# Side-chain swaps at an antibody interface with ribosomal protein uS10

Target, small ribosomal subunit protein uS10 of Borrelia duttonii: MITKDKIRVRLFSFDVKILDQSAESIVRAVQKSKAQIKGPIPLPTKIKKYTVLRSPHVNKKSREQFEMRTHKRLIDILEPTSALMDSLMKLELPAGVEVDIKQ

Starting antibody Fv: VH: EVQLVESGGGLVKPGGSLRLSCAASGFTIRYKYMHWVRQTPEKRLEWVATINPGSGKTYFPDSVKGRFTISRDNAKNSLYLQMNSLRAEDTAVYYCARQRRIISRGGVFGLDVWGQGTTVTVSS VL: DIVMTQTPLSLSVTPGQPASISCKSSQRVVLSNGLNFLNWYLQKPGQSPQLLIYYALVRASGVPDRFSGSGSGTDFTLKISRVEAEDVGVYYCMQGFQYPLTFGGGTKVEIK

Predicted starting complex, target first:
Amino acid sequence: MITKDKIRVRLFSFDVKILDQSAESIVRAVQKSKAQIKGPIPLPTKIKKYTVLRSPHVNKKSREQFEMRTHKRLIDILEPTSALMDSLMKLELPAGVEVDIKQ
Amino acid sequence: EVQLVESGGGLVKPGGSLRLSCAASGFTIRYKYMHWVRQTPEKRLEWVATINPGSGKTYFPDSVKGRFTISRDNAKNSLYLQMNSLRAEDTAVYYCARQRRIISRGGVFGLDVWGQGTTVTVSS
Amino acid sequence: DIVMTQTPLSLSVTPGQPASISCKSSQRVVLSNGLNFLNWYLQKPGQSPQLLIYYALVRASGVPDRFSGSGSGTDFTLKISRVEAEDVGVYYCMQGFQYPLTFGGGTKVEIK
Repeated sequence: MITKDKIRVRLFSFDVKILDQSAESIVRAVQKSKAQIKGPIPLPTKIKKYTVLRSPHVNKKSREQFEMRTHKRLIDILEPTSALMDSLMKLELPAGVEVDIKQ
Repeated sequence: EVQLVESGGGLVKPGGSLRLSCAASGFTIRYKYMHWVRQTPEKRLEWVATINPGSGKTYFPDSVKGRFTISRDNAKNSLYLQMNSLRAEDTAVYYCARQRRIISRGGVFGLDVWGQGTTVTVSS
Repeated sequence: DIVMTQTPLSLSVTPGQPASISCKSSQRVVLSNGLNFLNWYLQKPGQSPQLLIYYALVRASGVPDRFSGSGSGTDFTLKISRVEAEDVGVYYCMQGFQYPLTFGGGTKVEIK
């Protein structure tokens, strides 16, 4: 009976605006339940670079590079009830927000 | 280390039943979409079941709907597949798999952890 | 059901040469925000499948940058810029856009 005191929620999106809206929605839901909350805390942005060939026969001249930036937020919920966690699983967030929950 | 380990496969006659187990370690299945995927002798991959975190809502293709059930035991950190009314075409290696993350408004992307598989053979 | 069609069925590649695998879906597998629910998996001989690419483009953790994904909507490609001996196996695409989840038929990659 040791780690049930804290649930760690990580939010991810390529779009910082919907990420922050989603973090706010989670915070509001937790505050309604009167559970204690820490965050949202911004975590380092993960940047992945990709090279895309425009032609299979030409490599350097037709190469394009782009980045995918994954923005992250961390929310810790202290002593959440199962009912709170179930309601958070049902919460409707903007499309394209990824959620990872760790106990 | 994150790991999934399947068990419970074996030889069964048509019409029989088997229950597969999947023990998870290094993470809790409670907050993950969990799936069963099978690989036929012809090496085709077929999705056979999904269970949602929290709600426990389940999904199946028509080929197994009504015959298979998926469940989890959060206290044992284990996933199960109950297979009833087995047919020869259910012969396969059965994998449990973890979905990488939850995405808002549906979709499944990235089965990032797979078990080693357990073999089910349905033959007379 | 969304049918996923992979071509070719097999490839025999000289080490160090590029390889390209096509996956076509019978319906669009892209959200309105541009996210393609197309995954690539590699199954090495004697192993279970492992995630290679998700969202059509994004390499999973630990996947070398010689692997790249491209495409949108219904047409997707996996490229290996320089094939190595450890890349041998069967490659599968999968759509996660809607139930039932469906896989391509697989592409076997061998070293010549």

The site centred on a target strand running from Glu98 to Ile101, with each chain numbered sequentially rather than by an antibody scheme. In CDR-H3, VH Ile102 formed a backbone hydrogen bond with target Val99, while VH Arg100 and VH Arg101 formed salt bridges with target Glu98. In CDR-H1, VH Lys32 paired with target Asp100.

Hydrophobic surfaces flanked this acidic centre. VH Tyr31 and VH Pro53 covered a patch that included target Met85, Met89 and Ile101, and CDR-L2 lay against target Phe14, Tyr50, Phe66 and Met68. All structures and outcomes described here were computed predictions, and no binding was measured.

## The methionine patch and the central strand

The first variant combined VH Gly54 to Asn with VL Tyr54 to Glu, and predicted binding was greatly reduced. The CDR-H2 glycine had only grazed target Asp86 and Met89, as the framework tyrosine had target Lys48. The variant could not be placed reliably, and such faint original contacts did not explain the loss.

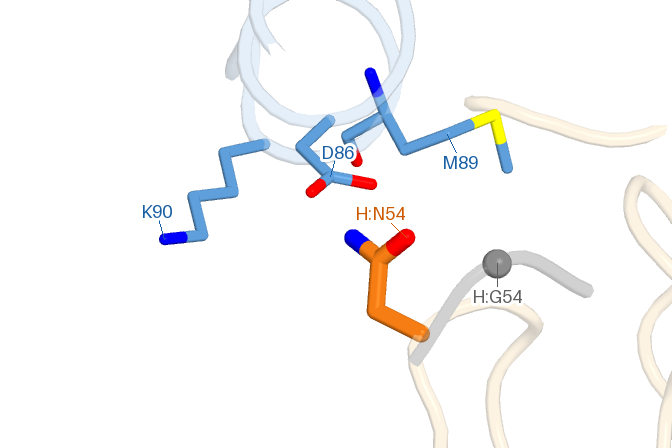
VH Gly54 to Asn is shown near target Asp86, Met89 and Lys90, with the old residue gray, the new one orange and target residues blue. In every panel, a dashed line is a polar contact in that particular model; only those that persist from model to model count as bonds in the text.

Swapping VH Arg101 to Phe, VH Ser104 to Glu and VL Ala60 to Glu gave a variant far inferior by the score. The arginine had rested on target Phe12 while pairing with Glu98, and the serine had hydrogen-bonded to the target backbone at Pro94, Gly96 and Val97. The alanine had no stable contact. No dependable pose emerged, but removing a positive charge and adding a negative one near an acidic strand was plausibly unfavorable.

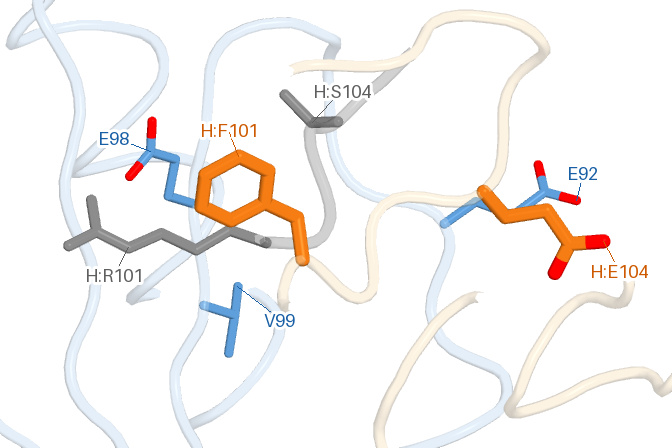
VH Ser104 to Glu and VH Arg101 to Phe are shown with target Glu92, Glu98 and Val99, the old binder superimposed on the new pose.

VH Arg101 to Trp together with VH Ile102 to Arg also sharply reduced predicted binding. One swap removed a charged partner of target Glu98, and the other put a charge where isoleucine had lain against target Met89 and Val99. Either could have been responsible, and the new geometry was uncertain. The starting design remained the parent sequence.

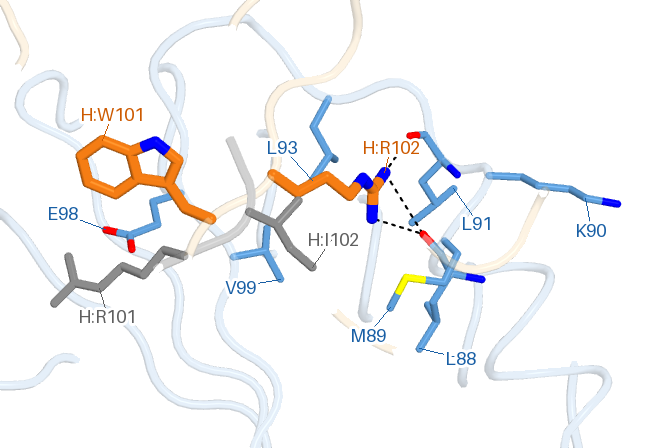
VH Ile102 to Arg and VH Arg101 to Trp are shown with target residues including Met89, Leu93, Glu98 and Val99.

## The flanks under CDR-H1 and CDR-L2

A variant carrying VH Tyr31 to Trp, VH Ile103 to Thr and VL Leu57 to Phe was superior by the score and became the parent sequence. The tryptophan kept target Met85 and Ile101 and reached Met89, giving up packing against Ile7 and Gln103. VL Phe57 covered target Tyr50, Phe66 and Met68, where leucine had met only Phe66, although VL Val58 lost its contact with Met68. VH position 103 stayed at the margin of target Val97 and Glu98. Larger aromatic rings probably suited both hydrophobic flanks, but the individual contributions were not separated.

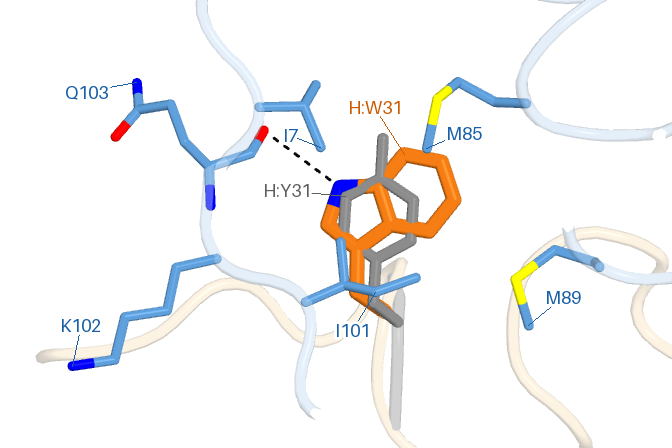
VH Tyr31 to Trp is shown among target Ile7, Met85, Met89, Ile101, Lys102 and Gln103.

With VH Ile29 to Val and VL Val58 to Ile, predicted binding was slightly improved. Neither residue at VH position 29 had a lasting target contact. VL Val58 had been skimming target Lys48 and Tyr50, whereas the longer isoleucine settled against Phe14, a small hydrophobic gain that may have helped. Both swaps were carried forward.

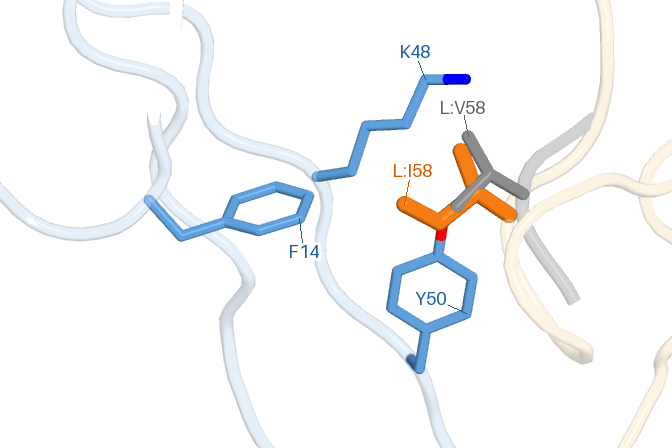
VL Val58 to Ile is shown with target Phe14, Lys48 and Tyr50.

## CDR-H3 along the target strand

VH Trp31 to Tyr, VH Ile102 to Tyr and VH Ser104 to Tyr together proved far inferior to the parent sequence by the score. VH Tyr31 resumed its original contacts, and VH Tyr102 kept the backbone bond to target Val99 while exchanging Ile101 for Met89. VH Tyr104 spread over target Lys90 to Leu93 and made hydrogen bonds there, where serine had touched only Leu93.

Elsewhere, VH Arg30 gained bonds to target Ser82, but contacts were lost between VH Phe109 and target Glu98, VL Ile58 and target Phe14, and VL Arg59 and target Lys48. The bulkier loop may have made its local gains at the expense of the overall fit.

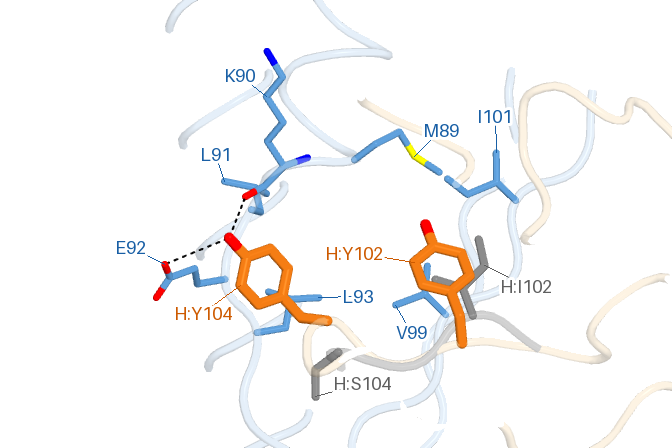
VH Ser104 to Tyr and VH Ile102 to Tyr are shown beside target Met89 to Leu93, Val99 and Ile101.

Pairing VH Arg101 to Trp with VL Phe37 to Leu greatly reduced predicted binding and left no trustworthy pose. VL Phe37 had no steady contact with the target, so the likelier cause was loss of the arginine's salt bridge to target Glu98, which tryptophan could not replace. A structural role for VL Phe37 was not excluded.

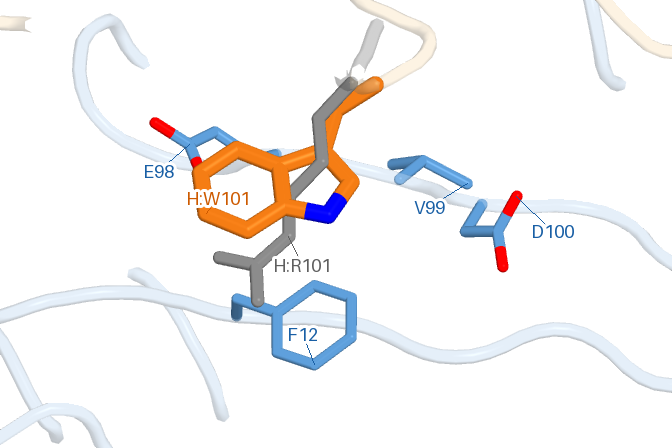
VH Arg101 to Trp is shown with target Phe12, Glu98, Val99 and Asp100.

The next variant combined VH Trp31 to Phe, VH Ile102 to Gly and VH Ser104 to Gln, and was markedly inferior by the score. Phenylalanine still covered the methionine patch but lacked the tryptophan's hydrogen bond to target Gln103. Glycine preserved the backbone bond while surrendering all packing against target Val99 and Ile101. The glutamine lay along target Gly96 to Glu98 instead of Leu93, and VH Phe109 and VL Tyr55 ceased to pack against Glu98. A new salt bridge from VH Arg105 to target Glu92 apparently did not compensate.

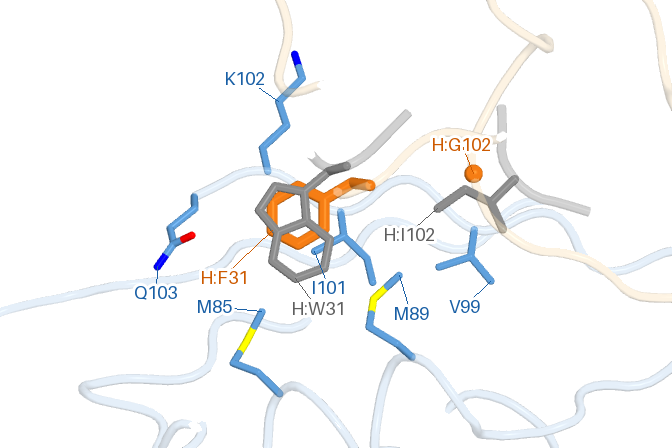
VH Trp31 to Phe and VH Ile102 to Gly are shown with target Met85, Met89, Val99 and Ile101 to Gln103.

When VH Ile102 to Pro accompanied VL Phe57 to Leu and VL Ile58 to Val, predicted binding was again greatly reduced. No reliable complex was obtained. Proline lacks an amide hydrogen and constrains the backbone, so it may have disrupted pairing with target Val99. The VL reversions also shrank side chains that had covered target Phe14, Tyr50, Phe66 and Met68.

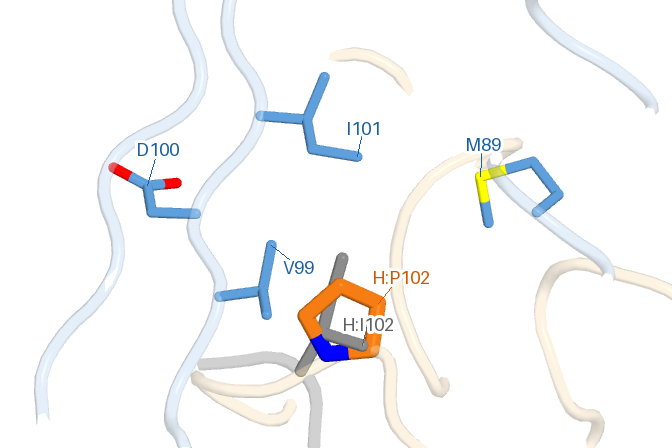
VH Ile102 to Pro is shown with target Met89, Val99, Asp100 and Ile101.

## Hydrophobic surfaces beside the strand

VH Phe109 to Tyr, VL Phe57 to Leu and VL Ile58 to Glu yielded a variant inferior by the score. The tyrosine lay against target Glu98 as phenylalanine had. VL Glu58 left target Phe14 to form salt bridges with Lys46 and Lys48 and a hydrogen bond with Tyr50. Meanwhile, VL Leu57 lost target Phe66, VL Tyr55 lost target Phe14, and VL Arg59 lost its backbone bond to target Lys48. Surface ion pairs compete with water, and these may not have repaid the lost contacts.

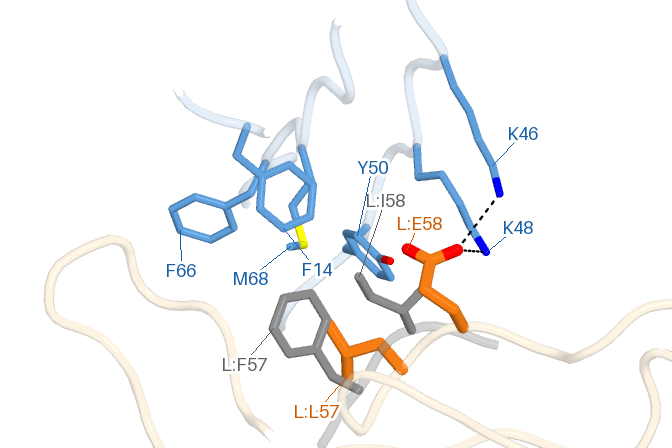
VL Ile58 to Glu and VL Phe57 to Leu are shown with target Phe14, Lys46, Lys48, Tyr50, Phe66 and Met68.

VH Trp31 to Lys with VH Pro53 to Trp caused a large reduction in predicted binding. Both original residues had touched target Met89, and the tryptophan had also covered Met85 and Ile101. The new pose was too uncertain to interpret, although a charge on this nonpolar patch and crowding at VH position 53 were both plausible causes.

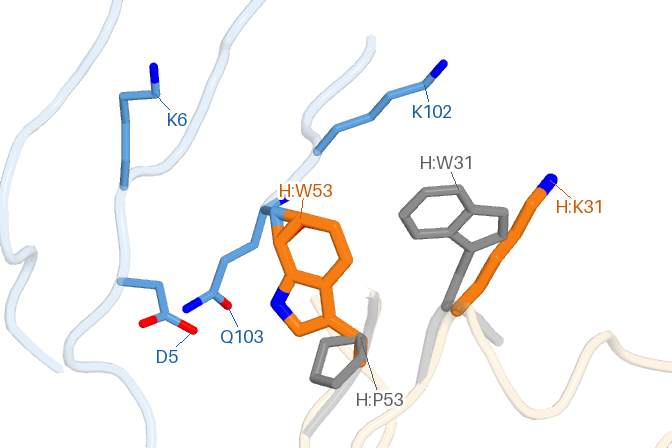
VH Pro53 to Trp and VH Trp31 to Lys are shown with target Asp5, Lys6, Lys102 and Gln103, the old binder superimposed on the new pose.

After the swaps VH Ile102 to Phe, VL Phe57 to Met and VL Ile58 to Leu, predicted binding was essentially unchanged. VH Phe102 retained the isoleucine's contacts and added target Met89. VL Met57 gave up target Phe66 and Met68 but gained a backbone hydrogen bond with Tyr50, while VL Leu58 moved from target Phe14 to Tyr50 and Met68. These hydrophobic replacements seemed to redistribute packing without net benefit, and the parent sequence was kept.

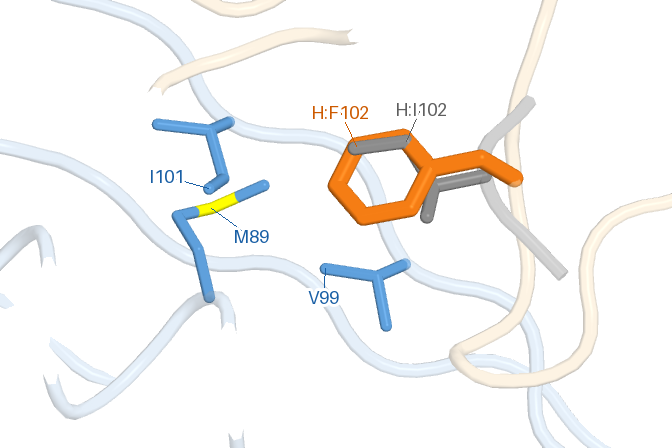
VH Ile102 to Phe is shown against target Met89, Val99 and Ile101.

## Around target Glu98 and Asp100

The variant with VH Lys32 to Arg and VH Phe109 to Asn was far superior by the score and became the parent sequence. Arginine maintained the salt bridge to target Asp100. Asparagine replaced nonpolar packing against target Glu98 with a hydrogen bond, probably a better match for a carboxylate. The gain came even though VL Tyr55 lost contact with target Phe14.

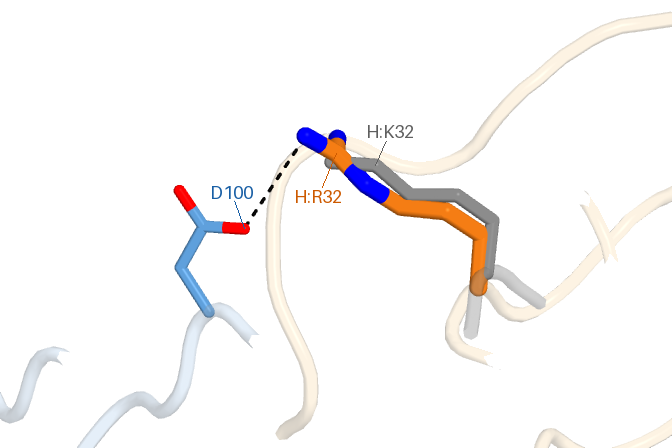
VH Lys32 to Arg is shown beside target Asp100.

VH Arg32 to Lys, combined with VH Gly107 to Tyr, left predicted binding about the same, and neither swap was retained. Lysine again paired with target Asp100, and VH position 107 had no persistent contact before or after. VH Ser104 gained a bond to the backbone of target Ala95, while VL Phe57 lost target Phe66. This tolerance of lysine suggested that VH Asn109 had supplied much of the preceding gain, though the added tyrosine prevented a clean test.

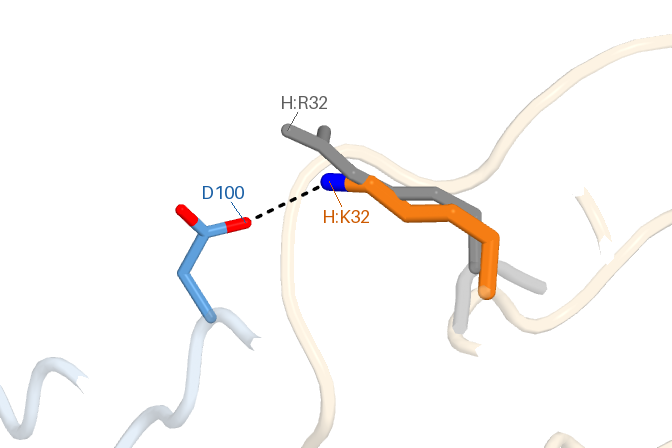
VH Arg32 to Lys is shown beside target Asp100.

## The interface as a whole

The best design carried VH Val29, Trp31, Arg32, Thr103 and Asn109, with VL Phe57 and Ile58. It was far superior to the starting design by the score, and its interface was predicted with confidence.

Best design: VH: EVQLVESGGGLVKPGGSLRLSCAASGFTVRWRYMHWVRQTPEKRLEWVATINPGSGKTYFPDSVKGRFTISRDNAKNSLYLQMNSLRAEDTAVYYCARQRRITSRGGVNGLDVWGQGTTVTVSS VL: DIVMTQTPLSLSVTPGQPASISCKSSQRVVLSNGLNFLNWYLQKPGQSPQLLIYYAFIRASGVPDRFSGSGSGTDFTLKISRVEAEDVGVYYCMQGFQYPLTFGGGTKVEIK

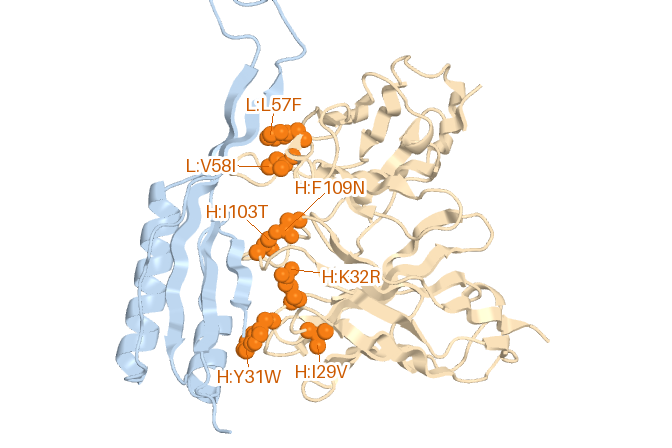
The whole final complex is shown with the target pale blue, the binder pale orange and side chains that differ from the start as orange spheres.

The predictions favored positive and hydrogen-bonding partners for the acidic strand: VH Arg100, VH Arg101, VH Asn109 and VL Tyr55 around target Glu98, and Arg or Lys at VH position 32 for target Asp100. At VH position 102 they favored a hydrophobic residue, Ile or Phe, that also kept the backbone bond to target Val99. On the flanks they favored VH Trp31 and VH Pro53 over the methionine patch, and sizeable nonpolar residues at VL positions 57 and 58 against target Phe14, Tyr50, Phe66 and Met68.

The changes to avoid, each seen only alongside other swaps, were aromatics in place of VH Arg101; Gly, Pro or Arg at VH position 102; larger residues in place of VH Ser104; and charges at VH position 31 or VL position 58. New contacts often failed to improve predicted binding when established ones were lost in exchange.